# Nanobody variants at a helical site on a CdiI immunity protein domain

A tyrosine projects from a helix in the middle of this binding site, flanked by a serine, aliphatic side chains and several acidic residues. It belongs to the target, a CdiI immunity protein domain-containing protein, and the binder is a 121-residue nanobody. All structures and effects on binding described here come from computation, and none from experiment.

Target sequence: MDQSHLDVRLPPLWEEHRQAPFPGRFRGVNIAGVELILLDSYVAGLALSELSGGLDDDDIPTLWACITDLDKILPLIGDEYCRSYYARLRAIAGFIARGYLPSAI

Starting nanobody sequence: QVQLVESGGGMVQPGGSLRLSCAASGFTFSNHVMSWVRRAPGKGPEWVSVIDNYYGYTSYADSVEGRFTISRDNAKNTLYLQMNSLKPEDTALYYCARNKYYSGPGGFSYWGQGTQVTVSS

Residues are numbered sequentially along each chain, without an antibody numbering scheme. Each round mutates the running best, initially the starting nanobody, and only a variant that ranks higher replaces it.

## CDR2 and CDR3 along the central helix

Round 1 introduces Tyr55Thr in CDR2. Of the running best and this variant, the better predicted binder is the running best. Binder Tyr55 lies against target Ile37 and Asp40 and hydrogen-bonds to Asp40 and Tyr85. With threonine, the nanobody cannot be placed reliably. Threonine keeps a hydroxyl but probably lacks the reach and flat surface needed here.

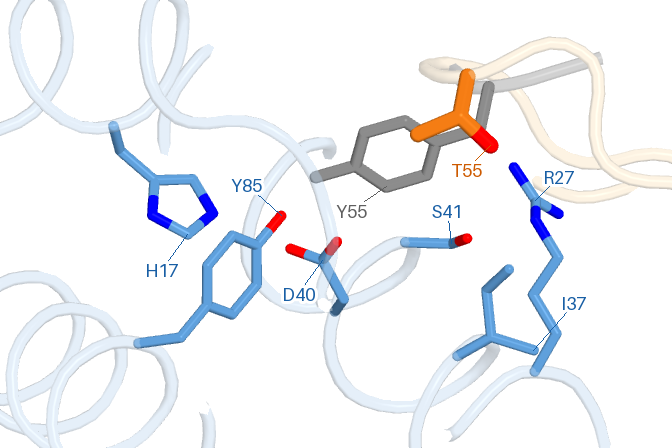
Tyr55Thr, with the old side chain in gray, the new one in orange, and target residues including Ile37, Asp40 and Tyr85 in blue. Throughout, dashed lines are the polar contacts of just the one model drawn; the discussion ignores those that don't recur across predictions.

In round 2, judged against the running best, Lys100Pro in CDR3 confers greatly improved predicted binding. Lysine and proline alike only graze target Tyr42, and the gains appear elsewhere: binder His32 hydrogen-bonds to target Asp59, binder Val50 meets target Leu38, and binder Arg98 forms a salt bridge with target Asp56. Removing the long, charged lysine may let the loops settle better. Pro100 is carried forward.

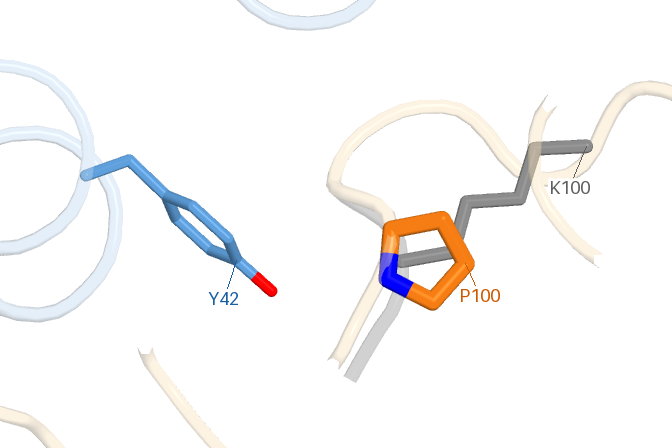
Lys100Pro beside target Tyr42.

The Pro100Leu variant of round 3 has an estimated affinity close to that of the running best. Leucine brushes target Asp58 and Thr62 as well as Tyr42, without engaging them firmly. The tie suggests that the earlier gain owes more to losing lysine than to proline's rigid ring. Pro100 stays.

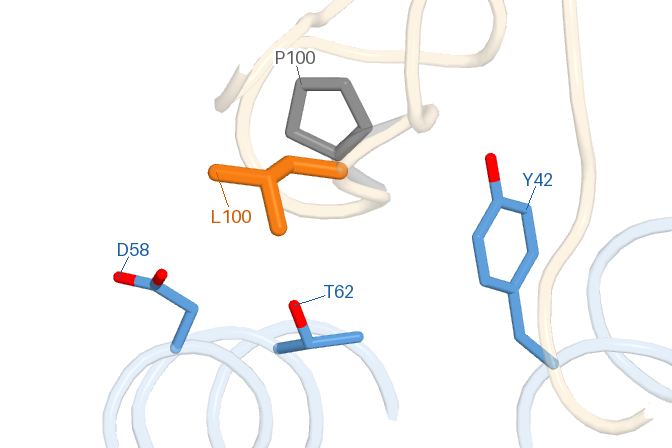
Pro100Leu with target Tyr42, Asp58 and Thr62.

## Target Tyr42 and the surrounding aspartates

Round 4 sets Asn31Asp/Tyr101His against the running best, and the predicted advantage goes heavily to the running best. In CDR1, Asp31 keeps the hydrogen bond to target Ser49 but brings a negative charge near target Asp59. In CDR3, His101 still bonds to target Asp69 but gives up tyrosine's packing against Leu39 and Cys66. The bridge from binder Arg98 to target Asp56 also disappears. Repulsion and reduced packing could each contribute.

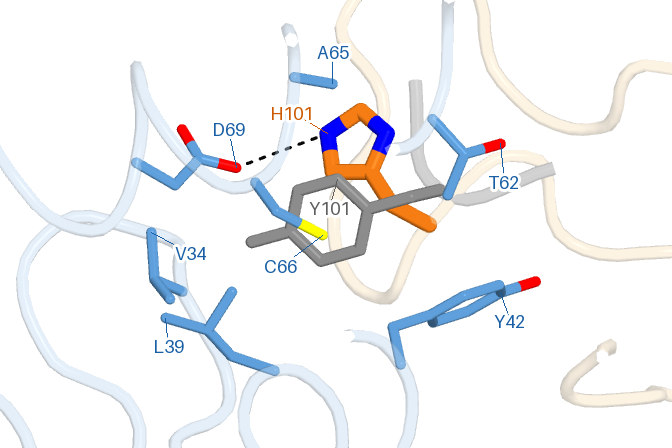
Tyr101His among target Leu39, Tyr42, Ala65, Cys66 and Asp69.

In round 5, grafting Val33Ile onto the running best is predicted to loosen its grip. Either CDR1 side chain rests on target Ser41 and Tyr42, but the neighbors rearrange. Binder Pro100 and Ser103 gain hydrogen bonds, while binder Asn53 loses its bond to target Ser41 and binder Asn99 its backbone bond to Tyr42. The extra carbon may crowd a spot that valine already fills.

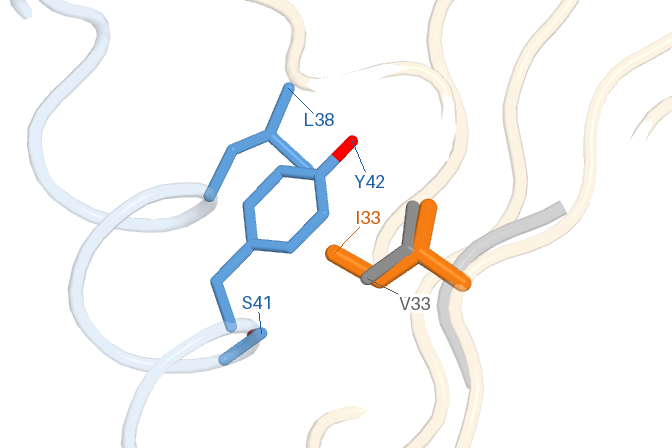
Val33Ile next to target Leu38, Ser41 and Tyr42.

In round 6's Val50Leu/Arg98Asp variant, modelled recognition of the target is far poorer than in the running best. Binder Leu50 preserves the contact with target Leu38. Asp98, however, finds no stable partner, whereas arginine pairs with target Asp56 and Asp59. Reversing the charge beside this acidic patch is a plausible cause, although it is not tested alone.

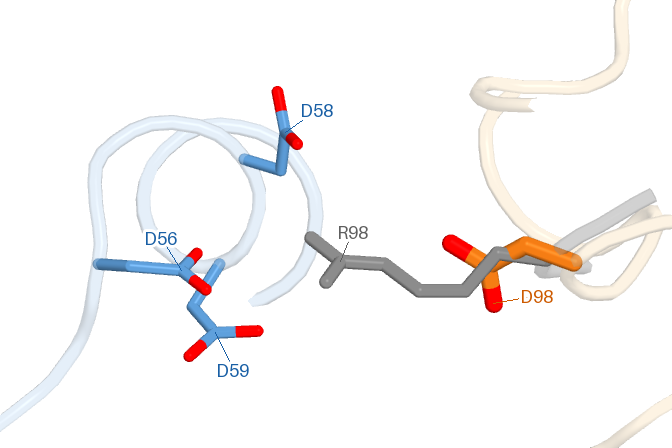
Arg98Asp with target Asp56, Asp58 and Asp59.

Round 7 tests His32Tyr/Tyr101Ala, and of the two designs the running best is by far the better predicted binder. Binder Tyr32 retains histidine's bond to target Asp59, adds one to Thr62 and leans on Tyr42. Ala101 only skims the surface that tyrosine covers and cannot make its bond to target Asp69. The whole nanobody also shifts, so the loss cannot be assigned to either mutation.

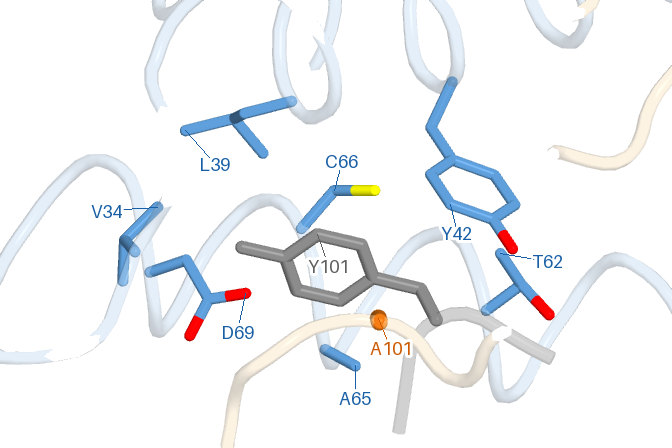
Tyr101Ala with target Tyr42, Thr62, Ala65, Cys66 and Asp69.

## From target Ser41 toward either edge of the site

Judged against the running best, round 8's Asp52Ile/Ser59Asp confers sharply diminished predicted binding. Binder Asp52 sits against target Ser41 and hydrogen-bonds to it, which an isoleucine side chain cannot do. Binder Ser59 lightly contacts target Glu35, where a new carboxylate might be repelled. These explanations are tentative because the variant has no dependable modelled position.

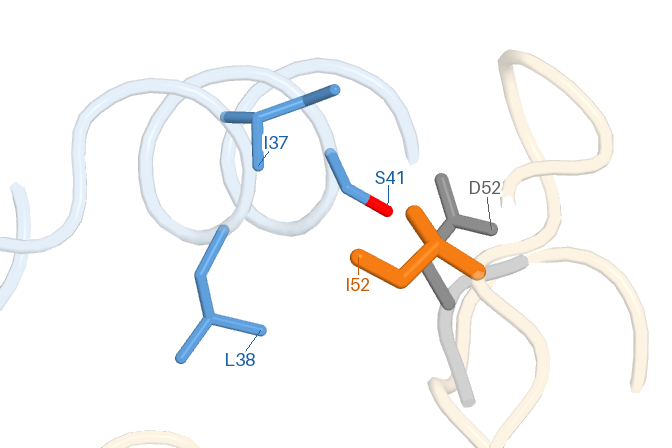
Asp52Ile beside target Ile37, Leu38 and Ser41.

In round 9, the Tyr101Val variant's affinity is estimated to be lower than that of the running best. Tyrosine spans target Leu39, Tyr42, Ala65 and Cys66 and bonds to Asp69, while valine scarcely reaches Tyr42. Binder Asn99 also loses its hydrogen bonding to Tyr42. A branched, nonpolar side chain may disturb this stretch of CDR3, which need not mean that a ring is required.

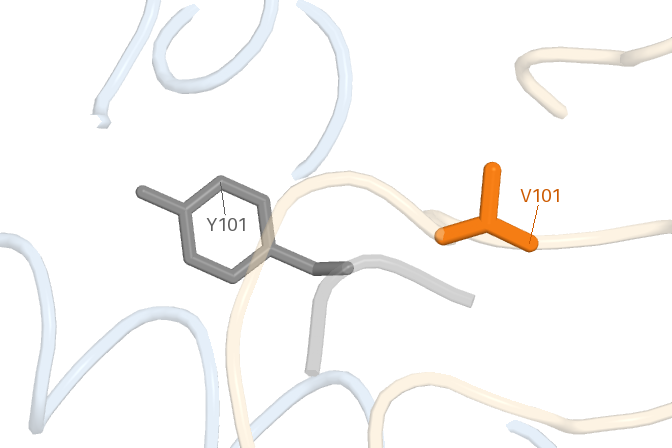
Tyr101Val, with the old binder superimposed on the new pose.

Round 10 compares Tyr54Asp/Tyr57Gln with the running best, which holds a large predicted advantage. Binder Tyr54 covers target Trp14, Ala44 and Leu48. Binder Tyr57 lies across target Arg27, Gly28, Glu35, Ile37 and Leu38 and hydrogen-bonds to Glu35. The variant's placement is too uncertain to assign contacts, but smaller polar residues presumably replace this packing poorly.

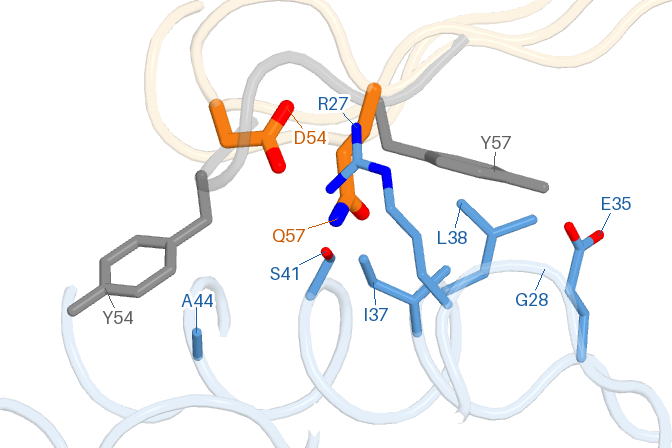
Tyr54Asp/Tyr57Gln overlaid on the earlier design's pose, with target Arg27, Glu35, Ile37, Leu38 and Ala44.

Adding Tyr57Arg to the running best in round 11 is expected to loosen its grip severely. Arginine keeps contact with target Ile37, forms a salt bridge with Asp40, and bonds to Ser41 and the Ile37 backbone. Yet it loses the Glu35 bond and approaches the like-charged target Arg27, and the nanobody shifts. New polar contacts apparently cannot make up for a neutral ring spread across this surface.

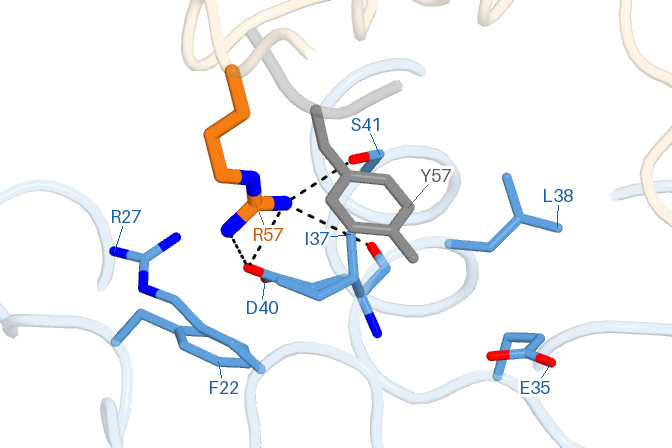
Tyr57Arg with target Arg27, Glu35, Ile37, Asp40 and Ser41.

In round 12's Tyr54Ile/Pro100Leu variant, predicted recognition is better than in the running best. Ile54 trades tyrosine's packing for glancing contact with target Ser41 and Ala44, and the Leu100 backbone bonds to target Tyr42. Binder Asn31 now meets target Leu48, and the backbones of binder Tyr55 and Asn99 bond to target Arg27 and Thr62, respectively, although binder Asn31, His32 and Asn53 lose hydrogen bonds. Because Pro100Leu alone ties, Ile54 probably drives the gain, by itself or together with leucine, perhaps by letting the loops reseat. Both mutations are carried forward.

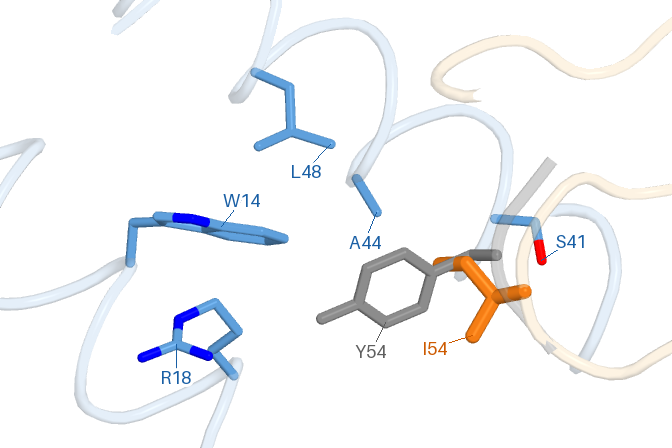
Tyr54Ile with target Trp14, Ser41, Ala44 and Leu48.

## The CDR3 loop and the CDR2 flank

Round 13 introduces Ile54Ser/Asn99Gln, and between variant and running best, the prediction favors the running best. Ser54, like isoleucine, makes only marginal contact with target Ser41 and Ala44. Gln99 exchanges asparagine's bonds to target Asp59 and Thr62 for a backbone bond to Tyr42, and binder Tyr55 and Tyr57 lose some packing. The longer amide may fit less well, but serine could share responsibility.

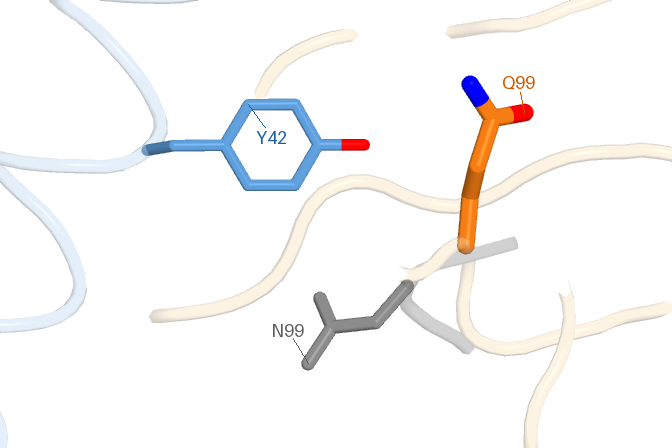
Asn99Gln near target Tyr42, with the old binder superimposed on the new pose.

Relative to the running best, Tyr57Leu/Tyr102Leu in round 14 confers much weaker predicted binding. Leu57 retains target Ile37 and Leu38 but misses Gly28 and Glu35, and Leu102 loses tyrosine's hydrogen bond to the Glu35 backbone. Purely hydrocarbon side chains seem to serve only the nonpolar part of this surface.

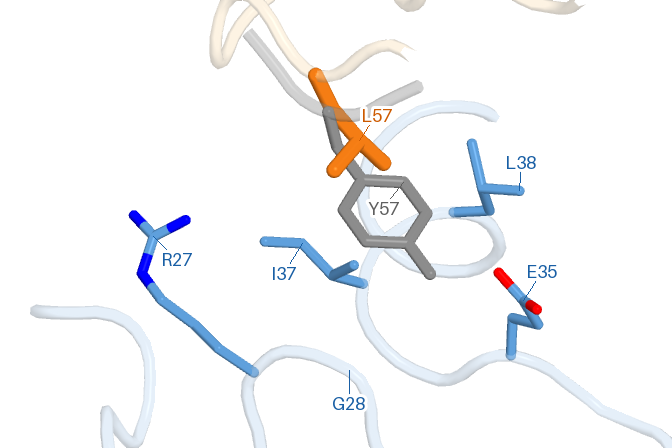
Tyr57Leu with target Gly28, Glu35, Ile37 and Leu38.

The estimated affinity of round 15's Arg98Asn/Asn99Tyr variant is far below that of the running best. Neutral Asn98 forfeits the salt bridges to target Asp56 and Asp59. Tyr99 rests against target Tyr42 and bonds to it through the backbone, but drops the bonds to Asp59 and Thr62. Together the mutations probably leave the acidic patch poorly engaged.

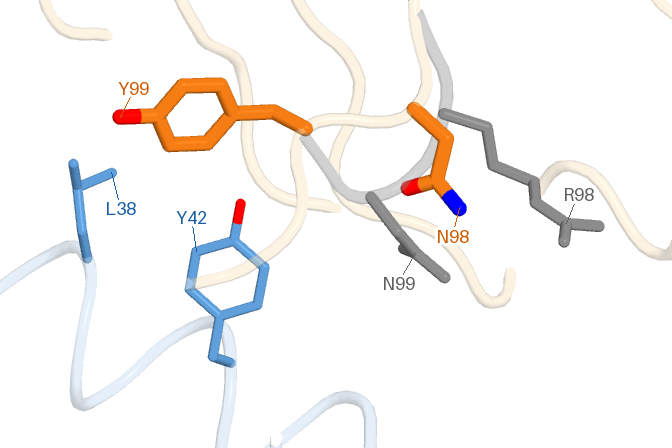
Arg98Asn/Asn99Tyr near target Leu38 and Tyr42, with the old binder superimposed on the new pose.

Round 16 pits Asp52Leu/Tyr57Met against the running best, with a wide predicted advantage to the running best. Leu52 contacts target Leu38 and Ser41 without aspartate's hydrogen bond, and Met57 retains only Ile37 from tyrosine's broad footprint on the target. The nanobody moves, suggesting that nonpolar contact does not fix its orientation as the original groups do.

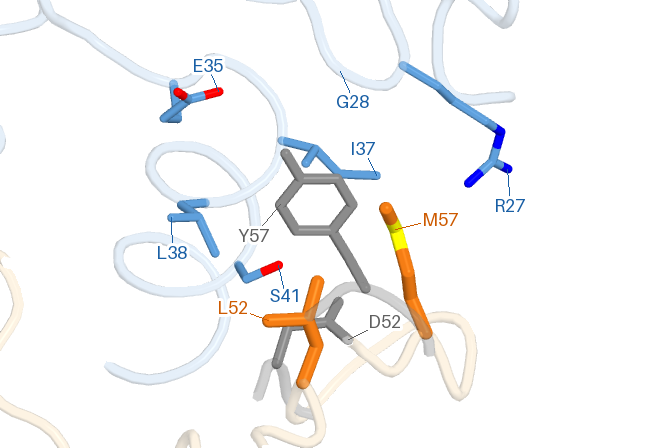
Asp52Leu/Tyr57Met with target Glu35, Ile37, Leu38 and Ser41.

In round 17, grafting Asn53Thr/Asn99Ser onto the running best loosens its modelled grip. Thr53 bonds to the backbone of target Ser41, a residue that asparagine only grazes. Ser99 lies against target Tyr42 but loses the bonds to Asp59 and Thr62, and binder Leu100 loses its bond to Tyr42. Since binder Asn31 and His32 regain hydrogen bonds, the contacts do not clearly explain the decline.

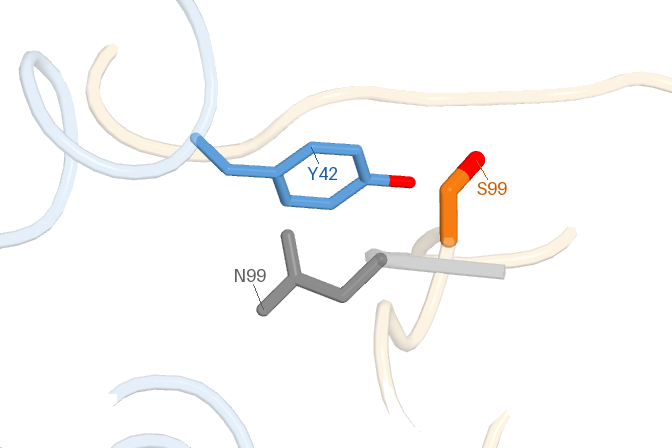
Asn99Ser beside target Tyr42, with the old binder superimposed on the new pose.

In round 18's Tyr101Asn/Ser103Thr variant, computed recognition is better than in the running best. Asn101 merely brushes target Tyr42, giving up tyrosine's broad packing and its bond to Asp69. Neither serine nor threonine at binder position 103 contacts the target consistently, and binder Tyr55 and Asn99 lose backbone bonds. The contacts do not account for this gain, and neither mutation is isolated. Both are carried forward.

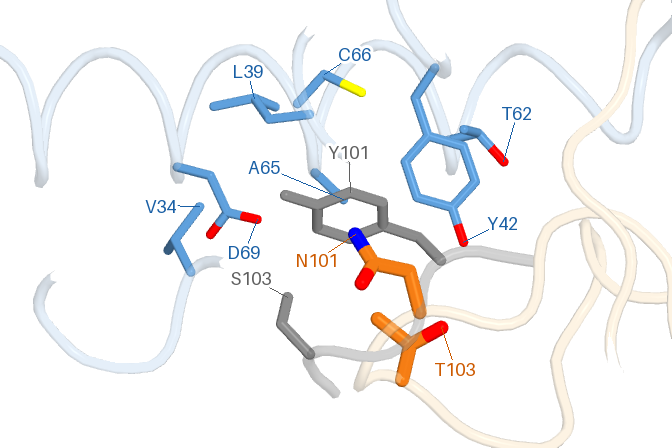
Tyr101Asn/Ser103Thr with target Leu39, Tyr42, Ala65, Cys66 and Asp69.

Round 19 tests Tyr55Ala/Arg98Phe, and the running best is much the better predicted binder of the two. Alanine removes the side chain that contacts target Phe22 and Ile37 and bonds to Asp40 and Tyr85. Phenylalanine removes the charge that pairs with target Asp56 and Asp59. No reliable arrangement of the complex emerges, plausibly because separate anchors are lost at once.

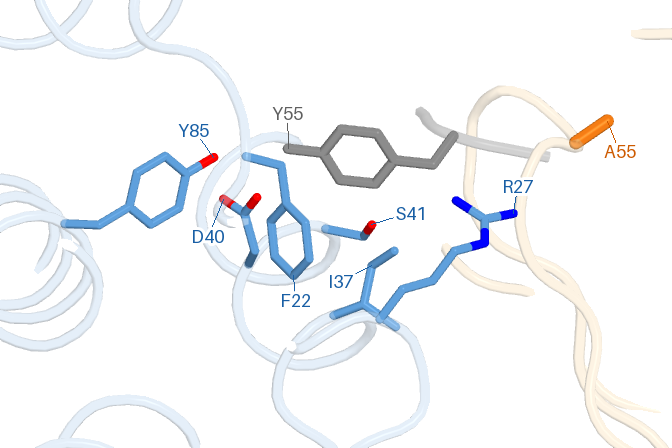
Tyr55Ala overlaid on the earlier design's pose, with target Phe22, Ile37, Asp40 and Tyr85.

## The interface as a whole

The best design overall is the round 18 variant. It differs from the start by Tyr54Ile/Lys100Leu/Tyr101Asn/Ser103Thr, is predicted to bind far better, and has a confidently modelled interface.

Final sequence: QVQLVESGGGMVQPGGSLRLSCAASGFTFSNHVMSWVRRAPGKGPEWVSVIDNIYGYTSYADSVEGRFTISRDNAKNTLYLQMNSLKPEDTALYYCARNLNYTGPGGFSYWGQGTQVTVSS

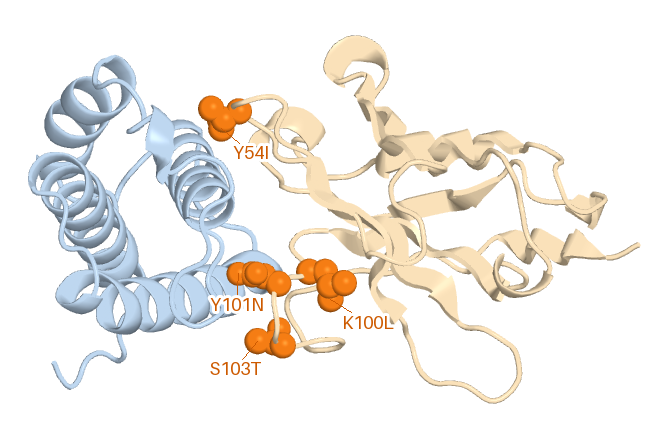
The final complex, with the target in pale blue, the binder in pale orange, and side chains that differ from the start as orange spheres.

The predictions favor tyrosines at binder positions 55 and 57, whose rings cover the surface around target Ile37 while their hydroxyls can reach Asp40, Tyr85 and Glu35. They also favor a positive Arg98 facing target Asp56 and Asp59, a short hydrogen-bonding Asp52 at target Ser41, and Asn99 between target Tyr42 and Asp59, although that evidence comes from paired mutations. Compact Val33 suits the central helix, and binder Asn31, Val50, Phe108 and Tyr110 complete the footprint at target Ser49, Leu38, Pro61 and Asp58, respectively.

Binder position 100 does better with proline or leucine than with lysine. Aromatic rings are dispensable at 54 and 101, but the replacement and its context matter: Ile54 is favored alongside Leu100, and Asn101 alongside Thr103, whereas Val101 is disfavored. The predictions argue against shrinking Tyr55, replacing Tyr57, enlarging Val33, removing the charge at position 98, or placing like charges beside target Arg27 and Asp59.